# Nanobody swaps against flavin reductase

Target, flavin reductase: MHELDSRQVNEADFRAVMGSVCGPVAVVTAMEGDAARGTTVSAFCSLSLRPPLVMVALDLSSRLLAHIRRSQRCGVNILGSHQVDLARAFATKADEKFAGVAWRSAQGVPRLDGAAGWLACDLDALVPCGDHAIVVGAVTDAHSADAEPLAYVRQSFGVLAPPA

Starting nanobody, numbered sequentially along the chain, as is the target: QVQLVESGGGLVQPGGSLRLSCAASGFKLKFLDMGWFRQDPGKEREFVAALFQADGSTAYADSVKGRFTISRDNAKNTLYLQMNNPKPEDTAVYYCARSPNFDKSTSKEEYDYWGQGTQVTVSS

Structure prediction before any mutation:
């Protein structure tokens, strides 16, 4: 039966559906020698409590992914609602994303000041899937701040409002 | 600190066998593509074998297919090259190397860190 082609999804329809997913805005960071590296992602979630694991999807061609494979550690910076400019800056392909950014080294990975949440991770698993890899992080440090988290939906930044 | 340290080289008779080891420290081998290369004096390093992280698949240079086997032991964080039925043309300095890219490359330019090498000499 040649009907496997009838199950192809239209790419525009797929993108439209994914636009309806309300996601976090995180900057995943790593060190390349003494240099801080980072990229903005929305494909982030918790994976396990015991042990504490998280996961993020990174493009296979991502320079940050190569840095994580080398260092085998990464940081996850959950951005606050006041950090839209950081989210945009770290979504670019620029070589110098950390110029003028307030950050510090924490457990050997870059931690961005003012983030709503922070995780330091050891690389636990790395699974290529299609054009991305799932990066599983074993959490070694965690901090939650009182900032409102930044949200991302329909290619727009926002905040979660309480139900009326 | 990242290190790759090859060992197990030496003199071997044609038709014999030799196993090279590459002990890694400062990183876990299992998260990278790993390769063996070799170099004759005055020549460029040439590809011998690779083990790819994503699917565990392997690649071999045509000159060594069926004779050499690449493998690793993740618990010991060590890469191996089993050299069966070596020939005089296999005489070289052997290097292990790592690649952080997902391109299944056999090109030396895609490998970002290299060991110091171990000499293999196949007699007569």
């Amino acid at each position: 039966m040649h009907e496997l082609d009838s199950r192809q999804v239209n790419e525009a329809d797929f993108r439209a559906v994914m636009g309806s997913v309300c996601g976090p805005v995180a900057v995943v960071t790593a060190m390349e020698g003494d240099a801080a590296r980072g990229t903005t992602v929305s494909a982030f979630c918790s994976l396990s409590l015991r042990p504490p694991l998280v996961m993020v999807a990174l493009d296979l061609s991502s320079r940050l992914l190569a840095h994580i494979r080398r260092s085998q550690r990464c940081g996850v910076n959950i951005l606050g609602s006041h950090q839209v400019d950081l989210a945009r800056a770290f979504a670019t392909k620029a070589d110098e994303k950390f110029a003028g950014v307030a950050w510090r080294s924490a457990q050997g990975v870059p931690r961005l000041d003012g983030a709503a949440g922070w995780l330091a991770c050891d690389l636990d698993a790395l699974v290529p899937c299609g054009d991305h890899a799932i990066v599983v992080g074993a959490v070694t440090d965690a901090h939650s701040a009182d900032a409102e988290p930044l949200a991302y939906v329909r290619q727009s930044f926002g905040v979660l409002a309480p139900p009326a | 600190q990242v290190q790759l340290v090859e060992s197990g080289g030496g003199l071997v008779q044609p038709g014999g066998s030799l196993r090279l080891s590459c002990a890694a420290s400062g990183f876990k081998l299992k998260f990278l593509d790993m390769g063996w290369f070799r170099q004759d004096p005055g020549k460029e390093r040439e590809f011998v074998a690779a083990l790819f992280q994503a699917d565990g698949s392997t690649a071999y240079a045509d000159s060594v297919k069926g004779r050499f086997t690449i493998s690793r032991d993740n618990a010991k964080n060590t890469l191996y090259l089993q050299m069966n039925n070596p020939k005089p043309e296999d005489t070289a300095v052997y290097y292990c190397a790592r690649s952080p890219n997902f391109d299944k490359s056999t090109s030396k330019e895609e490998y970002d860190y290299w060991g110091q090498g171990t000499q293999v000499t196949v007699s007569s």

All structures and outcomes here were computed, and none was measured in an experiment.

## The binder loops around target Arg69

The first design combined p.Lys28Asn, p.Leu32Asp, p.Arg98Asp and p.Ser99Trp, and it scored far below the parent (the best design so far, here the starting nanobody). In the parent, binder Lys28 made a backbone hydrogen bond to target Gln72. Binder Leu32 and, more faintly, Ser99 touched target Arg69, while binder Arg98 lay against target Arg70 despite their like charges. The variant could not be placed reliably on the target, and no single swap could be blamed.

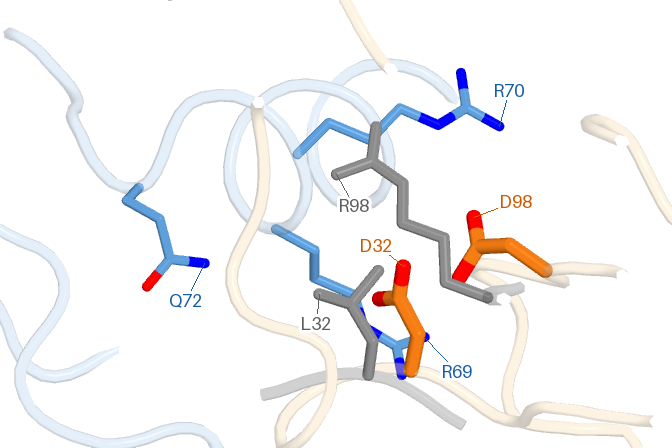
The swaps p.Leu32Asp and p.Arg98Asp, with old side chains in gray, new ones in orange, and target Arg69, Arg70 and Gln72 in blue. Only one of the repeated predictions is pictured each time, with dashes for its possible hydrogen bonds; the discussion ignores those that don't recur across predictions.

With p.Phe102Lys in CDR3, the design scored far below the parent. The binder's phenylalanine had nestled among target Leu60, Leu65, Arg69, Leu126 and Pro128, whereas lysine reached only Leu60. Binder Ala54, Arg98 and Pro100 also lost their packing against target Pro128, Arg70 and Ala66, respectively. A flexible, positive side chain probably suited neither this largely hydrophobic patch nor the arginine in it.

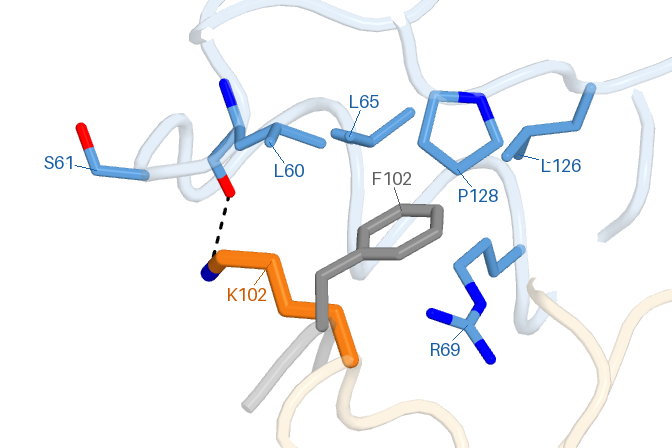
The swap p.Phe102Lys with target Leu60, Ser61, Leu65, Arg69, Leu126 and Pro128.

Together, p.Leu32Ser, p.Gln53Asp, p.Arg98Val and p.Phe102Val scored far below the parent. Binder Gln53, in CDR2, had hydrogen-bonded to the backbone of target Leu126, and the other swaps shortened side chains that had rested on the target's arginines and hydrophobic patch. No dependable binding geometry emerged, plausibly because so much packing surface was removed at once.

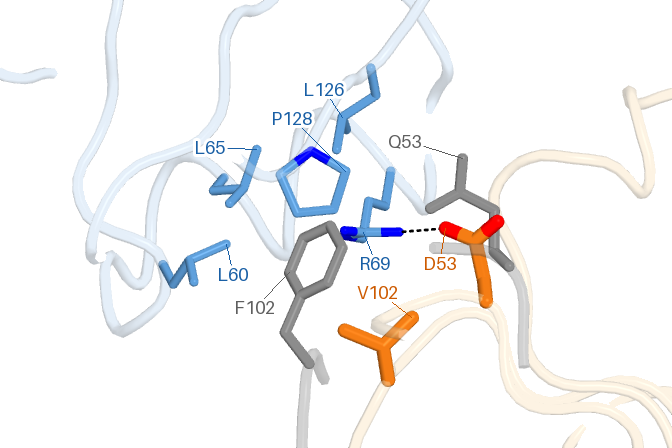
The swaps p.Phe102Val and p.Gln53Asp with target Leu60, Leu65, Arg69, Leu126 and Pro128.

## CDR1 and the target surface near Gln72

The design carrying p.Phe27Leu scored above the parent and took its place. Binder Phe27 had only grazed target Arg70 and Gln72, and leucine kept just a faint contact with Gln72. These marginal contacts did not explain the gain.

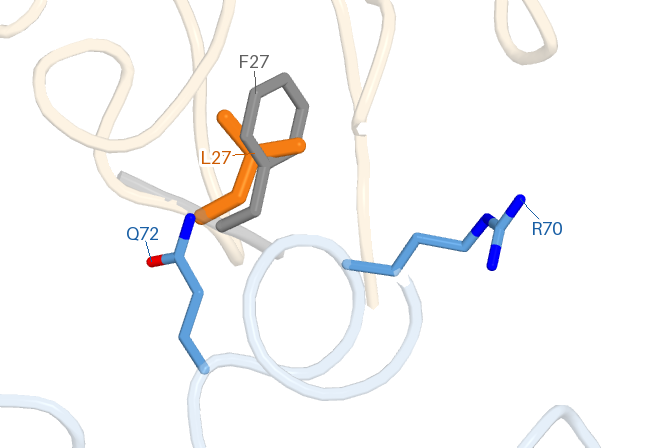
The swap p.Phe27Leu with target Arg70 and Gln72.

Next came p.Phe31Ile, which scored far below the new parent. The binder's ring had spread across target Gln72 and the strand formed by Leu123, Asp124, Ala125 and Leu126. Isoleucine kept the backbone hydrogen bond to target Arg69, but its packing shrank to Leu123 and Leu126. New hydrogen bonds from binder Lys28 and Arg98 to the backbones of target Leu123 and Arg70, respectively, did not compensate. A flat ring probably covered the strand better than a short, branched side chain could.

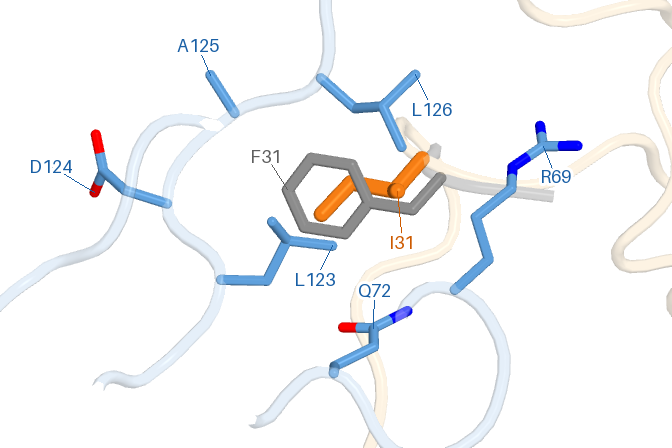
The swap p.Phe31Ile with target Arg69, Gln72 and Leu123 through Leu126.

The swap p.Leu27Ile scored about level with the parent, so leucine stayed. Isoleucine settled against target Gln72, which leucine had merely brushed. Closer contact with this polar loop residue apparently added little.

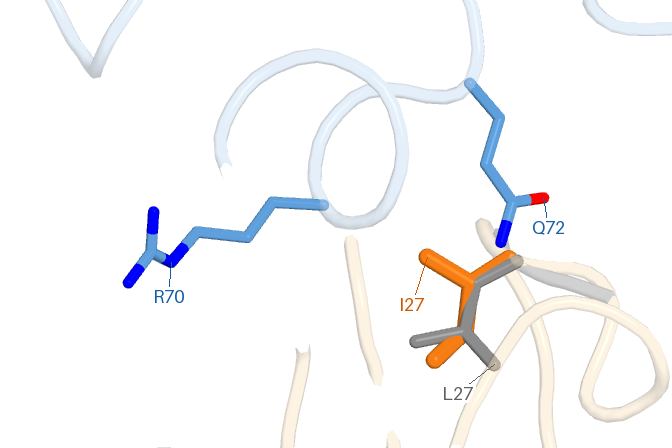
The swap p.Leu27Ile with target Arg70 and Gln72.

On its own, p.Leu32Ser scored far below the parent. Binder Leu32 had leaned on target Arg69, and with serine the nanobody's placement became uncertain. Arginine has a hydrocarbon stem beneath its charged tip, so it can pack against leucine in a way that a small, polar serine probably could not reproduce.

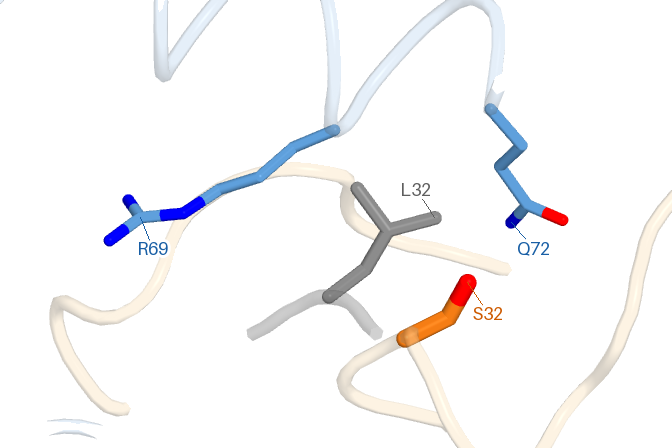
The swap p.Leu32Ser with target Arg69 and Gln72.

With p.Leu27Met, the design scored much the same as the parent and was not kept. Methionine, like leucine, only skimmed target Gln72. Binder position 27 thus seemed tolerant of differently shaped nonpolar side chains.

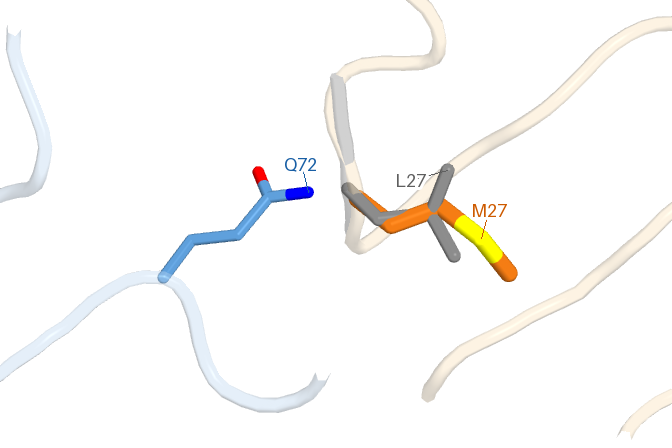
The swap p.Leu27Met with target Gln72.

The p.Leu32Phe design scored far below the parent. Where binder Leu32 had fitted against target Arg69, phenylalanine gave no trustworthy complex to inspect. Taken with the serine result, this suggested that the position needed leucine's size and shape as well as a hydrophobic surface.

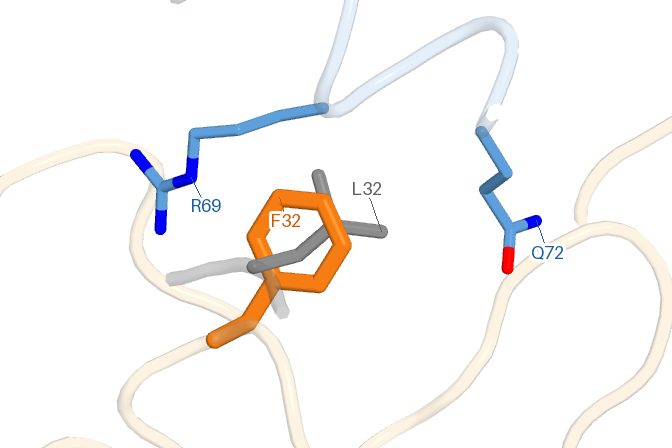
The swap p.Leu32Phe with target Arg69 and Gln72.

## CDR3 along the target helix and hydrophobic patch

Introducing p.Phe102Tyr gave a design that scored above the parent, and Tyr102 was carried forward with Leu27. Tyrosine met the same target residues as phenylalanine: Leu60, Leu65, Arg69, Leu126 and Pro128. Keeping the ring presumably preserved the fit, but no hydrogen bond to the target appeared for the added hydroxyl, so the contacts left the gain unexplained.

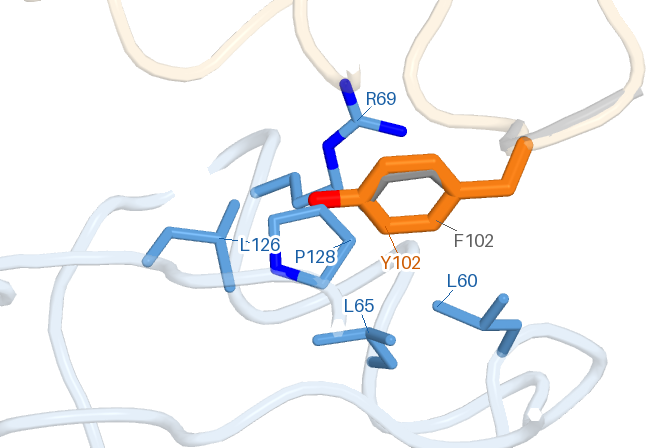
The swap p.Phe102Tyr with target Leu60, Leu65, Arg69, Leu126 and Pro128.

A design with p.Asp33Val, p.Gln53Ser, p.Pro100Val and p.Tyr102Trp scored far below the parent. Binder Val33 could not form aspartate's salt bridge with target Arg69, and binder Asn101 lost its backbone hydrogen bond to that arginine. Binder Ser53 bonded to target Arg69 instead of the Leu126 backbone, Val100 added packing against Arg69, and Trp102 lost touch with target Leu65. Depriving Arg69 of its charge partner was a likely cost, though no design tested that alone.

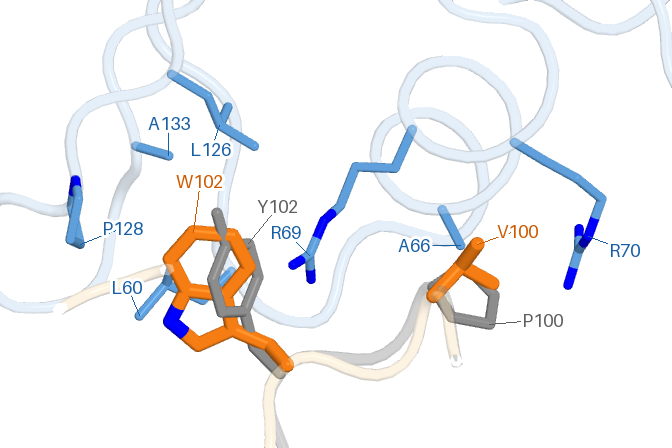
The swaps p.Tyr102Trp and p.Pro100Val with target Leu60, Ala66, Arg69, Arg70, Leu126, Pro128 and Ala133.

The single swap p.Pro100Tyr scored far below the parent. Tyrosine retained proline's contacts with Ala66 and Arg70 on the target helix and its backbone hydrogen bond to Arg69, and it even gained packing against Arg69. Binder Arg98, however, came away from target Arg70. Because proline restricts the backbone, it may have held CDR3 in a shape that mattered more than the added contact.

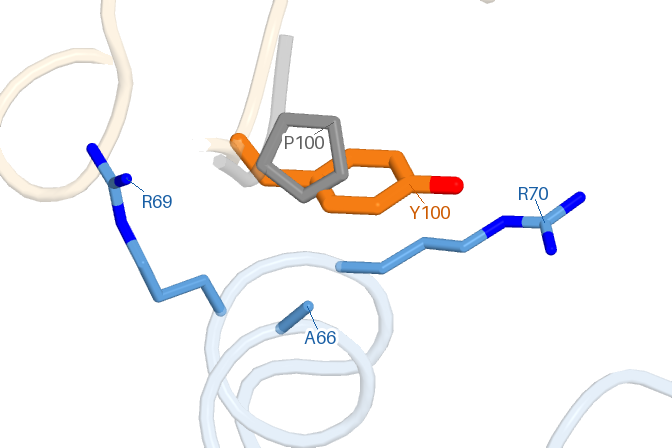
The swap p.Pro100Tyr with target Ala66, Arg69 and Arg70.

## The target strand and the neighbouring arginines

With p.Phe31His, the design scored below the parent. The binder's histidine kept the backbone hydrogen bond to target Arg69 and still lay on Gln72, Leu123 and Ala125, but it gave up Asp124 and Leu126. The drop was milder than with isoleucine, suggesting that a smaller, more polar ring could partly stand in for phenylalanine.

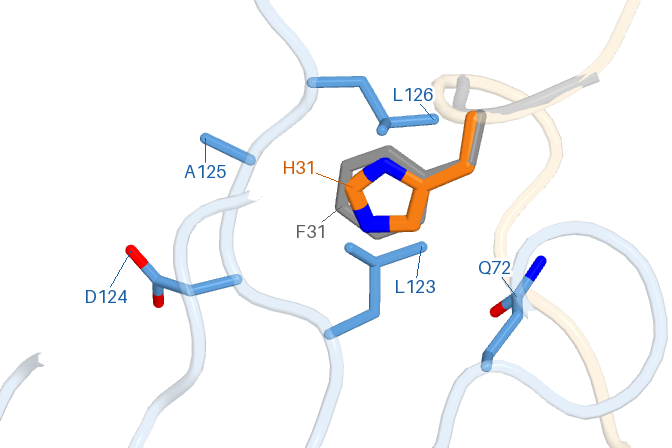
The swap p.Phe31His with target Gln72 and Leu123 through Leu126.

Combining p.Lys28Arg, p.Phe31Trp, p.Ala54Val and p.Asp112Val produced a design that scored far below the parent. It altered the binder residues facing target Gln72, the strand and Pro128, and it removed the acid that had formed a salt bridge with target Arg70. Crowding at the strand or the missing charge may have been responsible, but the modelled complex was too uncertain to tell.

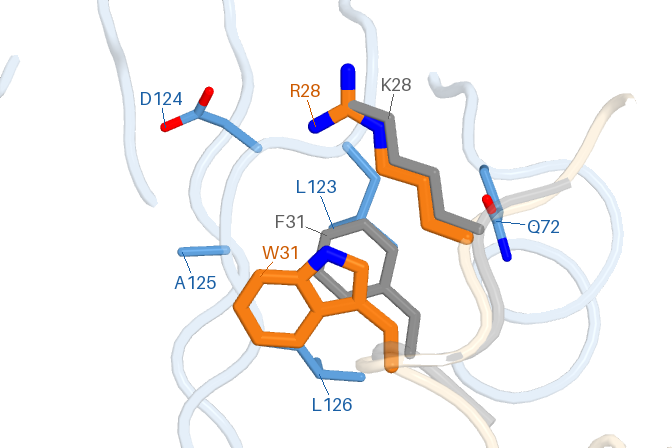
The swaps p.Phe31Trp and p.Lys28Arg, laid onto the parent's pose, with target Gln72 and Leu123 through Leu126.

The set p.Leu27Ile, p.Pro100Gly, p.Tyr102Arg and p.Asp112Gln scored far below the parent, and no convincing arrangement on the target was found. Binder Ile27 had been neutral alone, which pointed toward the CDR3 swaps. Glycine could have loosened the loop on the target helix, arginine put a charge where a ring had met the hydrophobic patch, and glutamine lacked the charge to pair with target Arg70.

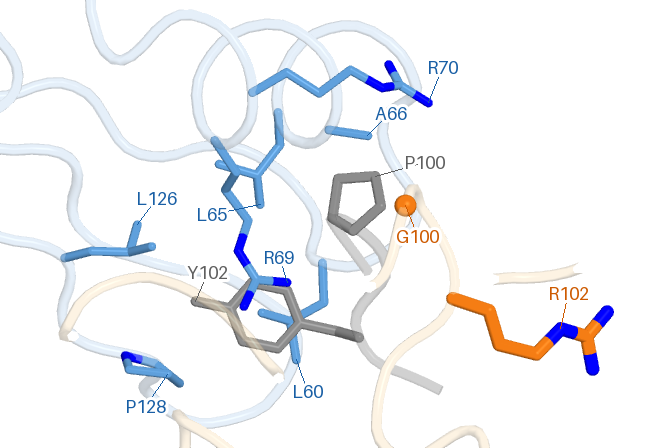
The swaps p.Tyr102Arg and p.Pro100Gly, laid onto the parent's pose, with target Leu60, Leu65, Ala66, Arg69, Arg70, Leu126 and Pro128.

Another design joined p.Leu27Arg, p.Lys28Arg, p.Ser99Val and p.Tyr102Ile, and scored far below the parent. Its position on the target was unresolved. Of the binder residues replaced, Tyr102 had made the broadest contact, so losing its ring from the hydrophobic patch was one plausible cause. Extra positive charge near the target's arginines was another.

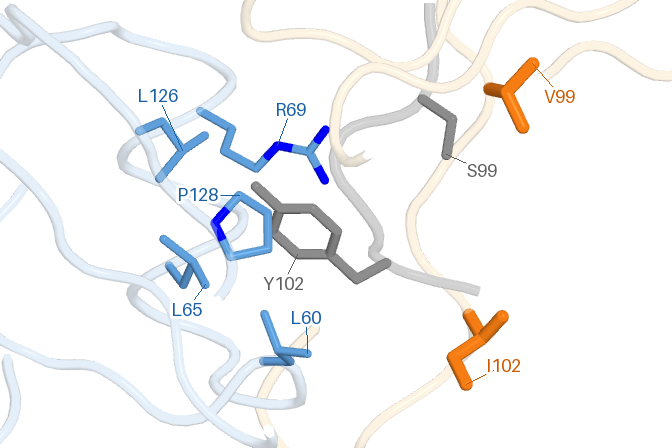
The swaps p.Tyr102Ile and p.Ser99Val, laid onto the parent's pose, with target Leu60, Leu65, Arg69, Leu126 and Pro128.

Tried alone, p.Leu32Asp scored far below the parent. An acid might have seemed a natural partner for target Arg69, yet it yielded no credible complex. As with serine and phenylalanine, the likely loss was leucine's particular fit, whether against the arginine or within the binder's own loops.

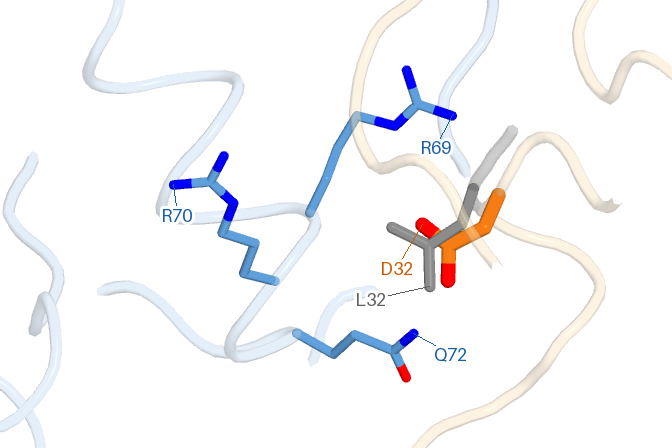
The swap p.Leu32Asp with target Arg69, Arg70 and Gln72.

The combination of p.Leu27Phe, p.Gln53Trp, p.Arg98Thr and p.Tyr113Arg scored above the parent and replaced it. Binder Trp53 traded glutamine's hydrogen bond to the target Leu126 backbone for packing against Leu60, Arg69, Leu126 and Pro128. It seemed to take over much of the patch from binder Tyr102, which lost contact with target Leu65, Arg69 and Leu126.

Binder Thr98 made no lasting target contact, but the swap removed a positive charge from beside target Arg70. Binder Arg113, unlike the tyrosine before it, lay along Arg70 and hydrogen-bonded to its backbone, while the restored Phe27 only grazed target Gln72. Broader packing, relief of repulsion and the new hydrogen bond could each have helped, but none was tested separately.

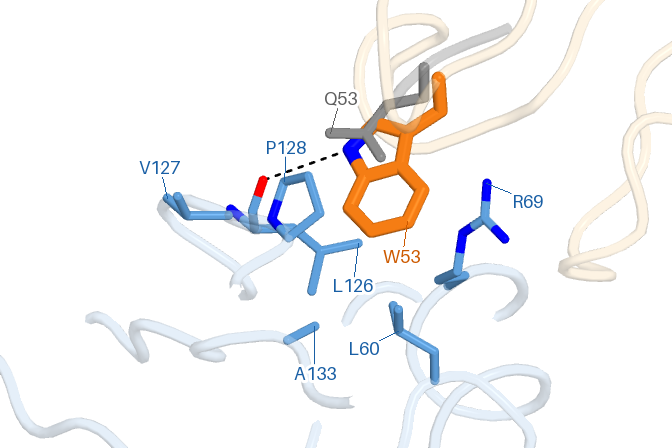
The swap p.Gln53Trp with target Leu60, Arg69, Leu126, Val127, Pro128 and Ala133.

## The interface as a whole

That design was the best overall and scored far above the starting nanobody, with a confidently predicted interface. It carried p.Gln53Trp, p.Arg98Thr, p.Phe102Tyr and p.Tyr113Arg, position 27 having returned to phenylalanine.

Final nanobody: QVQLVESGGGLVQPGGSLRLSCAASGFKLKFLDMGWFRQDPGKEREFVAALFWADGSTAYADSVKGRFTISRDNAKNTLYLQMNNPKPEDTAVYYCATSPNYDKSTSKEEYDRWGQGTQVTVSS

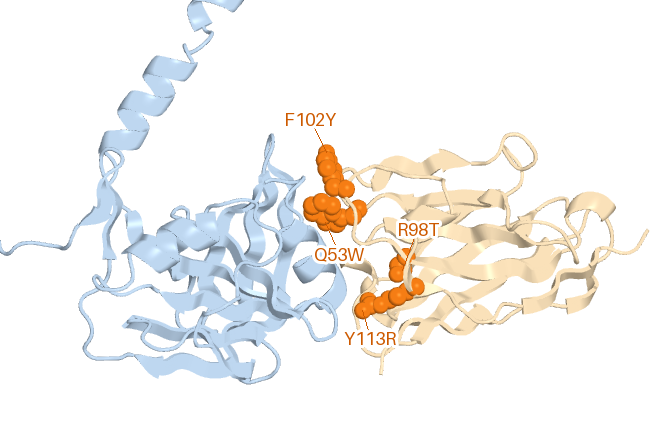
The whole final complex, with the target in pale blue, the binder in pale orange and the side chains that differ from the start as orange spheres.

The predictions favored a binder that surrounded target Arg69 and Arg70 and laid aromatic rings on the adjoining strand and hydrophobic patch. At the arginines, this meant binder Leu32 and Pro100 for shape, Asp33 and Asp112 for salt bridges, and backbone hydrogen bonds from positions 31, 100 and 101. The acids were only ever replaced alongside other residues, so their importance remained an inference.

For the rings, the predictions preferred binder Phe31 on the strand and tyrosine, ahead of phenylalanine, at position 102. Binder Trp53, Thr98 and Arg113 were favored as part of a group, and position 27 accepted several nonpolar residues. The predictions argued against resizing or charging Leu32, shrinking Phe31, replacing Pro100 or putting a positive side chain at position 102.